# Design review: a minibinder against a DUF2849 domain-containing protein

The target is a DUF2849 domain-containing protein, and the sequence used here may be one domain of it. Its site centres on a helix that mixes hydrophobic and basic side chains, together with the neighbouring loops.

Target sequence: MKLLTGNDLASGDVTWWTGAGWSRHVEDAVDVGEHGEATAREEEAARRVNGPYVIDATDTPEGPRPAHIKDRIRALGPTVRPDLTLKPADPNAGSWVI

Starting binder, 79 residues: SNMSLAEKERLFELLFPGVKRKYGGTEEGRRAIAFVEAEKDEESPSDLIEALVDFVKNHAPKYVPKDASPQEVLAFLNQ

Co-folded model of the target and the binder:
């Protein structure tokens, strides 16, 4: 199966195309088949997503599993705990120990 | 230039501690680190390097450009 991922423009969060919009949960992702690249171009041109790209995945009982480990890390998503959800749009340089 | 398998293994062993040092203090960072730790023996060094480099680029876009090399990412981690 093919998934479409990108980053939310406002938050920078990893997001996944659902067929009708974008979700932070890979479980909501649709198989885009042959149309993924066209959808990516349309959504980026409309400024609804940043840096969209199509990936390979397998359908599993627990949901889609991206083929590449870098995309499986993206699929971890934001924490489901509200107190740990972060938006690192511009972290202060001092907080990164440079 | 093309890196040998041993060189790629060494680069991963340099990158991963750097990622742990910089990102191990957040829940999101700890989840990613734990995931890589669990998967590293099943993944090629090339794929592991790509995953760590991509993670850093997504979490330090002000300091690490999208076209940064793995060596440039390592330099950032060591600052």

At the start, the binder's F35, on helix 2, lies against target I69, R72, I73 and L76, while its E39 and E43 form salt bridges with target R72. Binder helix 3 meets target H68, I69 and K70.

All structures and binding outcomes here are computed rather than measured. Each step is compared with the baseline, the best design up to that point. Residues belong to the binder unless marked as the target's.

## Step 1: H59->Q

Engineered into the starting binder, the H59->Q mutation is predicted to tighten binding. Neither histidine nor glutamine at this helix 3 position keeps a steady contact with the target. Elsewhere, E27 gains packing against target T79, so the benefit may be indirect, though the contacts do not show how. Q59 is carried forward.

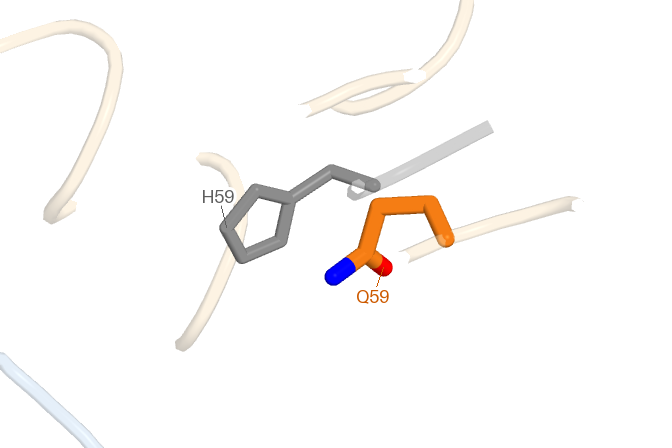
H59->Q, with the old side chain gray and the new one orange; target residues, blue in close-ups, are too distant to appear here. Throughout, dashed lines are the polar contacts of just the one model drawn; the text goes by what most predictions agree on, which may be fewer bonds.

## Step 2: E28->L/R31->K/F35->L

E28->L/R31->K/F35->L raises the predicted affinity. All three positions lie on helix 2. Where E28 only grazes target G77 and T79, leucine rests against target L76 and T79. K31 keeps arginine's packing against target L76 but gives up its backbone hydrogen bonds to target L76 and P78. L35 retains phenylalanine's contacts with target I69, R72 and I73, but not L76.

The binder repositions: E50 gains a salt bridge with target K70 and F55 meets target I73, while E27 leaves target T79 and E50 leaves target H68. Leucine at 28 plausibly suits the nonpolar surface better than a carboxylate does, but the credit belongs to the set. This variant becomes the baseline.

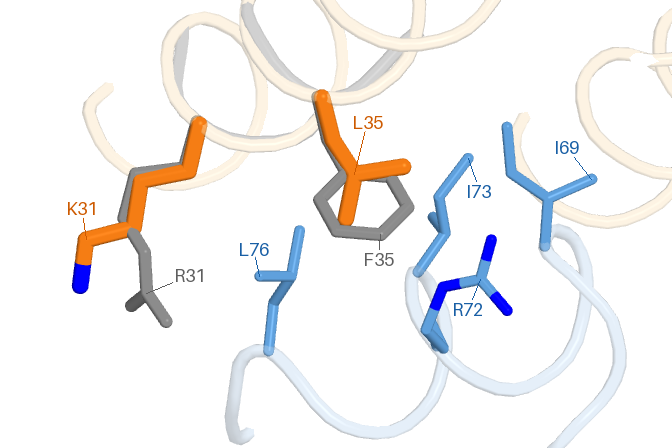
F35->L and R31->K beside target I69, R72, I73 and L76, with the old binder laid onto the new pose.

## Step 3: K31->R

For the K31->R variant, the modelled interface binds about as well as the baseline. Both basic side chains lie against target L76. In a shifted pose, arginine adds a hydrogen bond to the backbone of target A93, and L35 reaches target I98. The additions bring no clear advantage, so K31 stays.

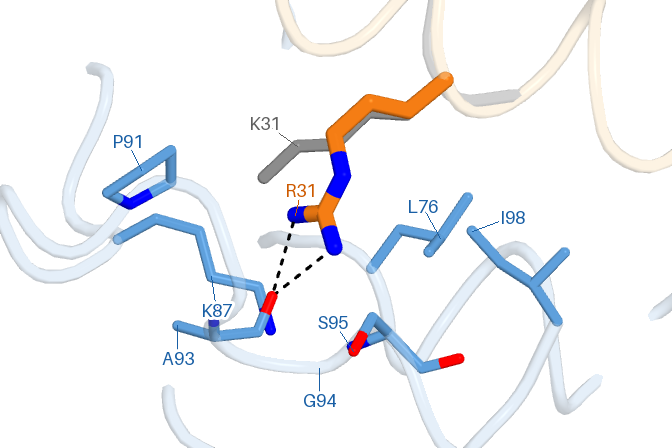
K31->R among target residues including L76, A93 and I98, with the old binder laid onto the new pose.

## Step 4: N58->S

Swapping in N58->S is expected to give a weaker binder. On helix 3, asparagine hydrogen-bonds to target N7 and sits against target V14. Serine, probably too short to reach them, only brushes target T79. As the pose moves, D54 trades its salt bridge with target R74 for one with target K70. New contacts from E39 to target R65 and E50 to target H68 apparently do not compensate. The baseline keeps N58.

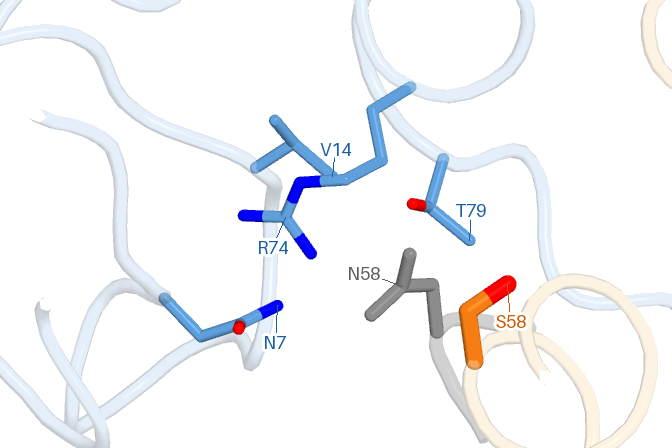
N58->S with target N7, V14, R74 and T79.

## Step 5: K22->N/T26->I/E39->V

Against the baseline, K22->N/T26->I/E39->V is predicted to make a far poorer binder. The variant cannot be placed reliably, so only the old contacts offer clues. K22 on helix 1 and T26 in a loop have little or no contact, whereas E39 on helix 2 touches target I69 and pairs with target R72. Losing that charge is the likeliest cause, though it is not tested alone. None of these mutations is kept.

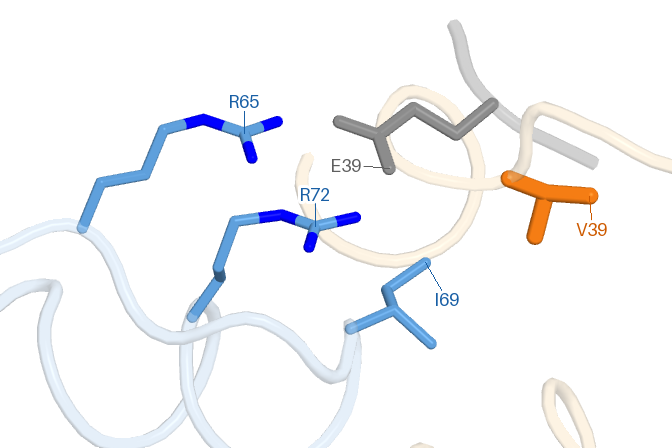
E39->V laid onto the baseline pose, near target R65, I69 and R72.

## Step 6: L35->W/A60->K/K66->H

Built into the baseline, L35->W/A60->K/K66->H greatly loosens predicted binding. Tryptophan keeps target R72 and I73 but exchanges target I69 for L76. In the loop after helix 3, K60 newly meets target G12 and bridges to target D13, while position 66 stays marginal.

The shifted binder loses the packing of K31 on target L76 and A51 on target I69, as well as E43's salt bridge. The bulky indole may be displacing its neighbours from the target helix. The baseline stands.

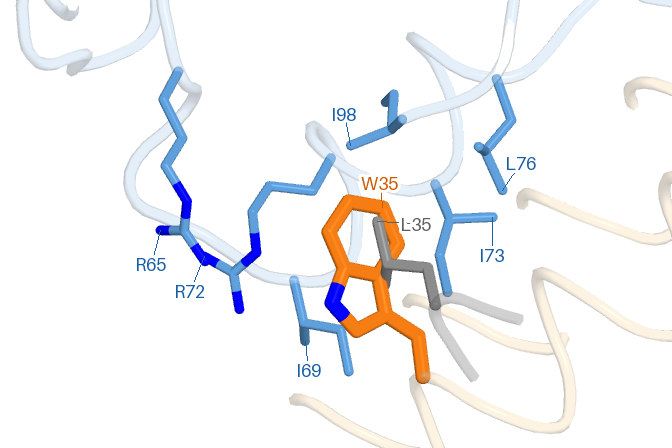
L35->W with target R65, I69, R72, I73, L76 and I98.

## Step 7: V36->L

V36->L sharply lowers the computed affinity. Valine, on helix 2, only skims target I69 and I73, and leucine holds no steady contact. Yet the pose changes, parting L28 from target T79 and K31 from target L76. The larger side chain may alter how helix 2 seats, which would let a residue with little direct contact matter greatly. V36 is retained.

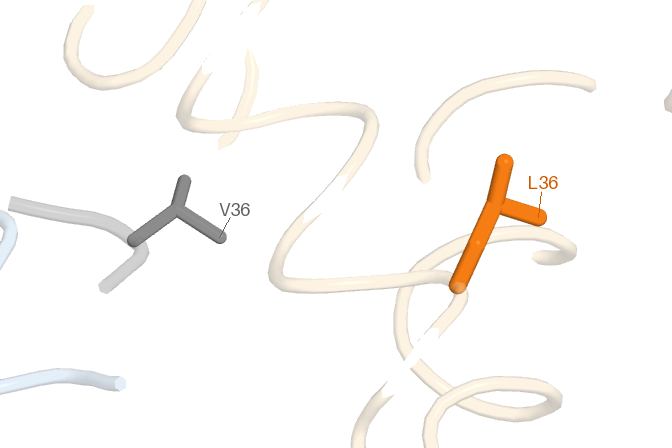
V36->L with the old binder laid onto the new pose and no target residue near enough to draw.

## Step 8: L35->I/Q59->H/K66->P

For the L35->I/Q59->H/K66->P variant, the modelled interface binds far worse. In a changed pose, I35 keeps target I69 and reaches target I98 but loses target R72 and I73. H59 settles against target T79, which L28 leaves, and P66 lacks lysine's faint contact with target N50. Restoring histidine undoes step 1, and proline may constrain the loop, but their shares cannot be separated from isoleucine's. The set is dropped.

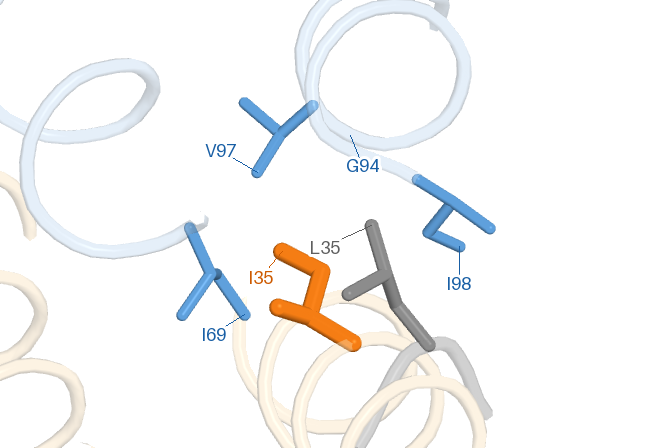
L35->I near target I69, G94, V97 and I98, with the old binder laid onto the new pose.

## Step 9: E50->H

Swapping in E50->H is expected to leave a much weaker binder. Glutamate on helix 3 lies along target K70 and forms a salt bridge with it, while the histidine variant has no dependable pose. A mostly neutral ring cannot replace that charge pairing, so this single mutation suggests that the acid matters. E50 stays.

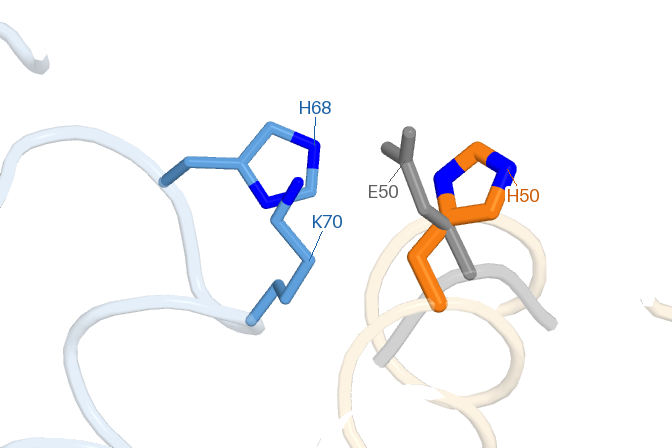
E50->H laid onto the baseline pose, beside target H68 and K70.

## Step 10: F55->W

Against the baseline, F55->W is predicted to give a far poorer binder. Either ring on helix 3 contacts target I73, although the pose shifts with tryptophan. The contacts do not explain the large drop; the bigger ring may simply fit badly. F55 is kept.

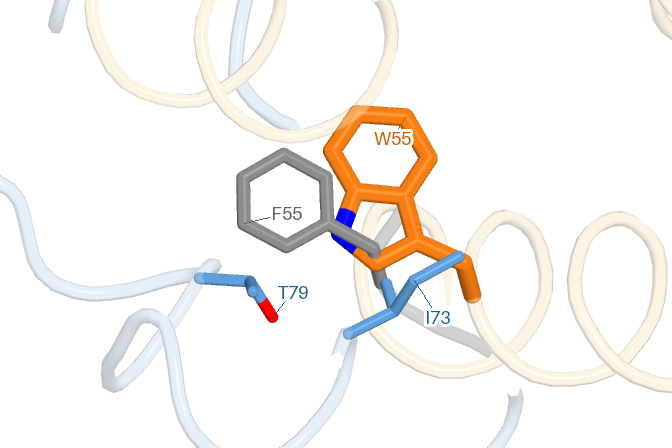
F55->W with target I73 and T79.

## Step 11: L28->R/D47->E/Q59->H

Introduced into the baseline, L28->R/D47->E/Q59->H is predicted to loosen binding severely. R28 leaves target L76 and T79 to lie against target P78 and hydrogen-bond to its backbone. On helix 3, the longer E47 loses aspartate's hydrogen bond and close packing with target H68. H59 meets target T79, and the shift takes L35 away from target I69 and R72. Disruption at both ends of the target helix probably contributes. The baseline is unchanged.

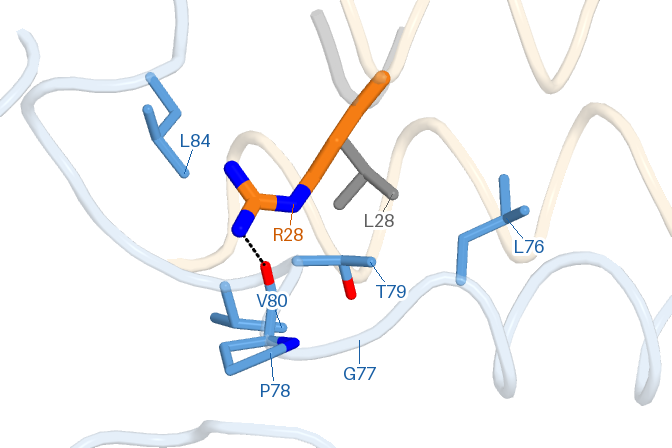
L28->R with target L76, G77, P78, T79, V80 and L84.

## Step 12: K22->D/A32->M/E43->L

K22->D/A32->M/E43->L lowers predicted affinity steeply, and no trustworthy pose emerges. In the baseline, loop residue E43 touches target I69 and pairs with target R72, A32 on helix 2 grazes target I73 and L76, and K22 has no steady contact. Leucine cannot form the salt bridge and methionine may crowd the interface; either could explain the result. None is carried forward.

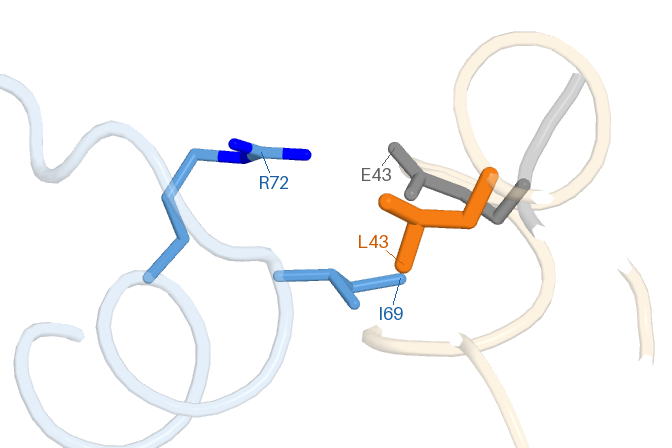
E43->L laid onto the baseline pose, beside target I69 and R72.

## Step 13: A51->Y

For the A51->Y variant, computed binding is far worse. Alanine's methyl group on helix 3 fits against target I69 and K70, whereas the tyrosine variant finds no convincing placement. The helices probably approach too closely here to admit an aromatic ring. A51 remains.

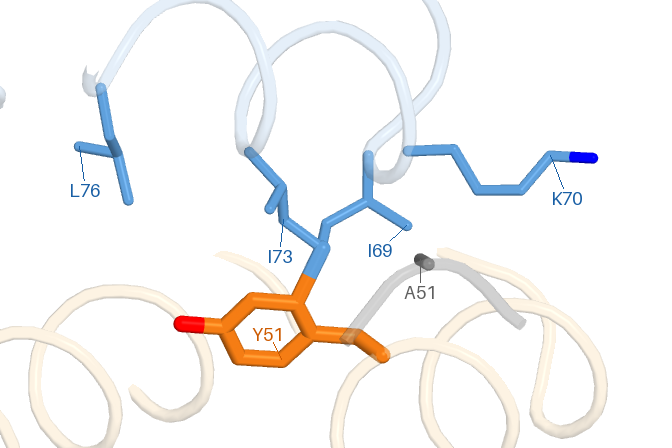
A51->Y with target I69, K70, I73 and L76.

## Step 14: D47->E/E50->I/D54->A

Swapping in D47->E/E50->I/D54->A is expected to weaken the binder greatly. E47 still hydrogen-bonds to target H68 but no longer packs there. I50 touches target K70 without a salt bridge. Further along helix 3, D54 lies against target K70 and R74 and bridges to the latter, while alanine scarcely reaches the lysine. N58 also slips off target V14 as the pose moves. Removing acids opposite basic residues is a likely cause, consistent with step 9. The baseline holds.

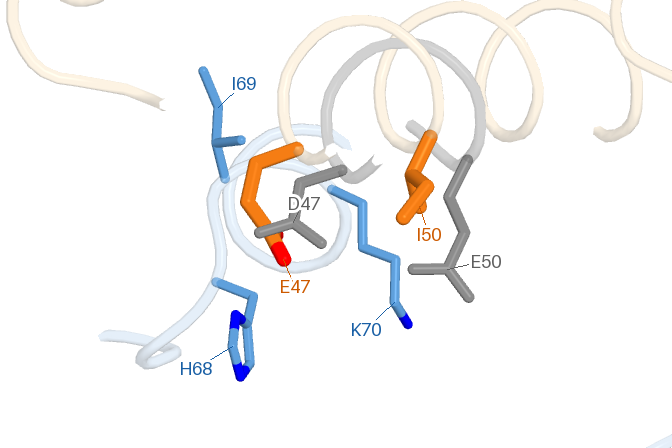
D47->E and E50->I with target H68, I69 and K70.

## Step 15: D47->G/D54->A/Y63->W

Against the baseline, D47->G/D54->A/Y63->W is predicted to yield a much poorer binder, with no reliable pose. The mutations remove the side chains that bond to target H68 and R74, and enlarge loop residue Y63, which rests on target D83 and L84. The lost polar contacts are plausible causes, and glycine may also destabilize helix 3. The variant is set aside.

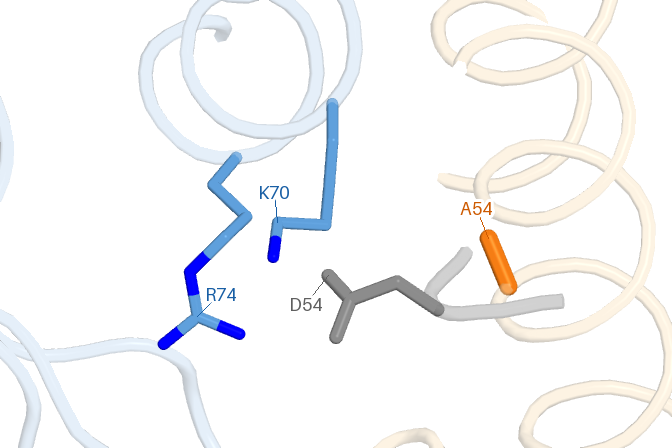
D54->A laid onto the baseline pose, near target K70 and R74.

## Step 16: D47->N/N58->Y/Y63->K

Engineered into the baseline, D47->N/N58->Y/Y63->K roughly preserves predicted binding. N47 keeps both the hydrogen bond and the packing with target H68, suggesting that shape matters more than charge here. Y58 loses the bond to target N7 but lies against target V14 and R74, and K63 leaves target D83 and L84.

In the shifted pose, L35 reaches target V97, K66 meets target N50, and E43 loses its salt bridge. Gains and losses appear to balance, and the baseline stays.

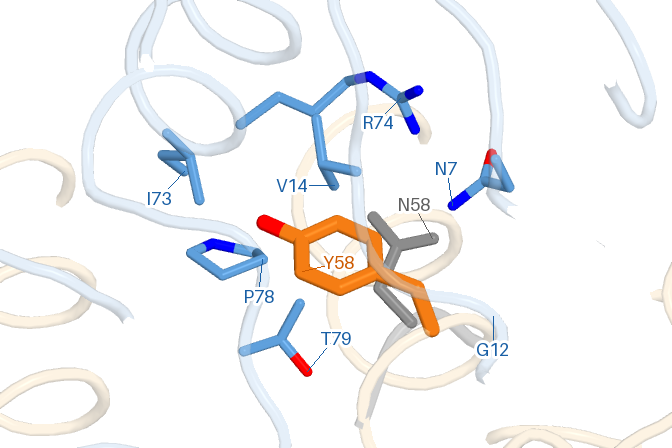
N58->Y among target residues including N7, V14 and R74, with the old binder laid onto the new pose.

## Step 17: E50->K/A51->F/D54->L

E50->K/A51->F/D54->L cuts the computed affinity heavily and leaves the pose uncertain. It puts a positive charge opposite target K70, a ring where alanine fits against target I69 and K70, and a hydrophobic residue in place of target R74's acidic partner. Repulsion and crowding would agree with steps 9, 13 and 14. None of these mutations is adopted.

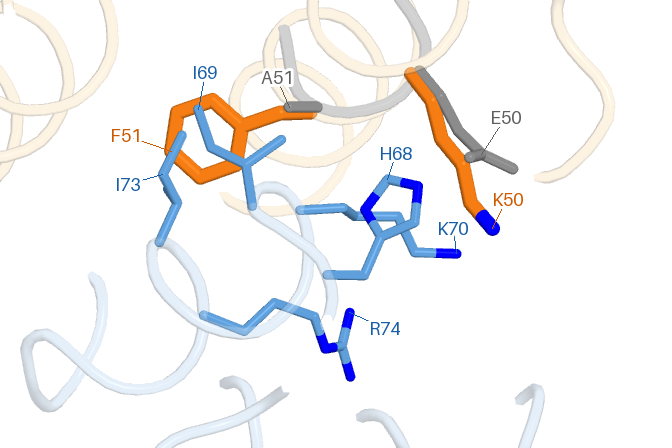
E50->K and A51->F laid onto the baseline pose, with target H68, I69, K70, I73 and R74.

## Step 18: L35->I/P61->G/Y63->V

For the L35->I/P61->G/Y63->V variant, the modelled interface binds about the same. I35 keeps target I69 and I73 and exchanges target R72 for L76. Loop position 61 stays peripheral, and V63 gives up tyrosine's contacts with target D83 and L84. Isoleucine is tolerated in this setting, so it is unlikely to explain step 8 alone. The baseline is retained.

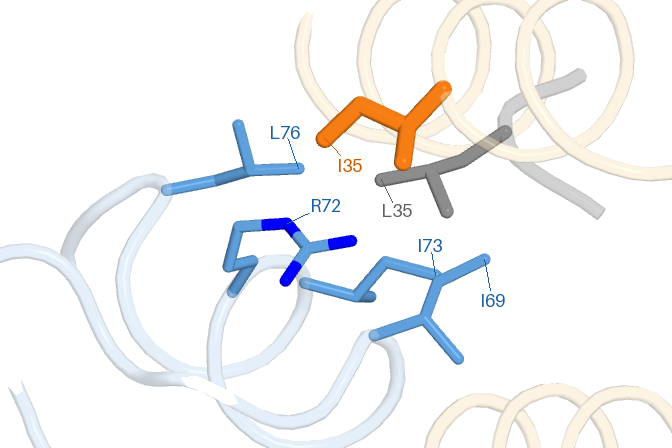
L35->I with target I69, R72, I73 and L76.

## Final design: E28->L/R31->K/F35->L/H59->Q

The best design is the one from step 2. It is predicted to bind far better than the start, and its interface is modelled with confidence.

Final sequence: SNMSLAEKERLFELLFPGVKRKYGGTELGRKAIALVEAEKDEESPSDLIEALVDFVKNQAPKYVPKDASPQEVLAFLNQ

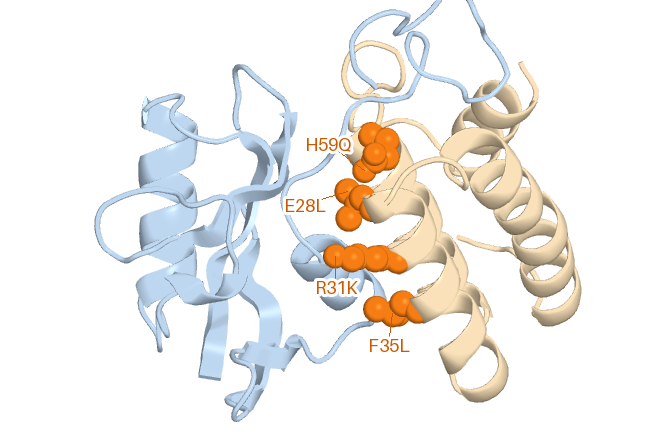
The final complex, with the target pale blue, the binder pale orange and the side chains of E28->L/R31->K/F35->L/H59->Q as orange spheres.

## What this target wants from a binder

The predictions favor moderately sized hydrophobic side chains over target I69, I73 and L76: leucine at 28, leucine or possibly isoleucine at 35, and phenylalanine at 55. They also favor keeping A51 and V36 small, and accept either lysine or arginine at 31.

Around that patch, they favor acids facing the target's bases: E39 and E43 at target R72, E50 at target K70, and D54 at target R74. Of these, only E50 is tested alone. Position 47 suits a short hydrogen-bonding partner for target H68, aspartate or asparagine. Position 58 appears to need enough reach to meet target V14, and glutamine is preferred to histidine at 59. Y63 seems replaceable.

The changes to avoid, on these predictions, are added bulk at 36, 51 and 55, serine at 58, and loss of the acid at 50. Combined mutations also argue, less directly, against tryptophan at 35, arginine at 28, glutamate or glycine at 47, and removing the other salt-bridging acids.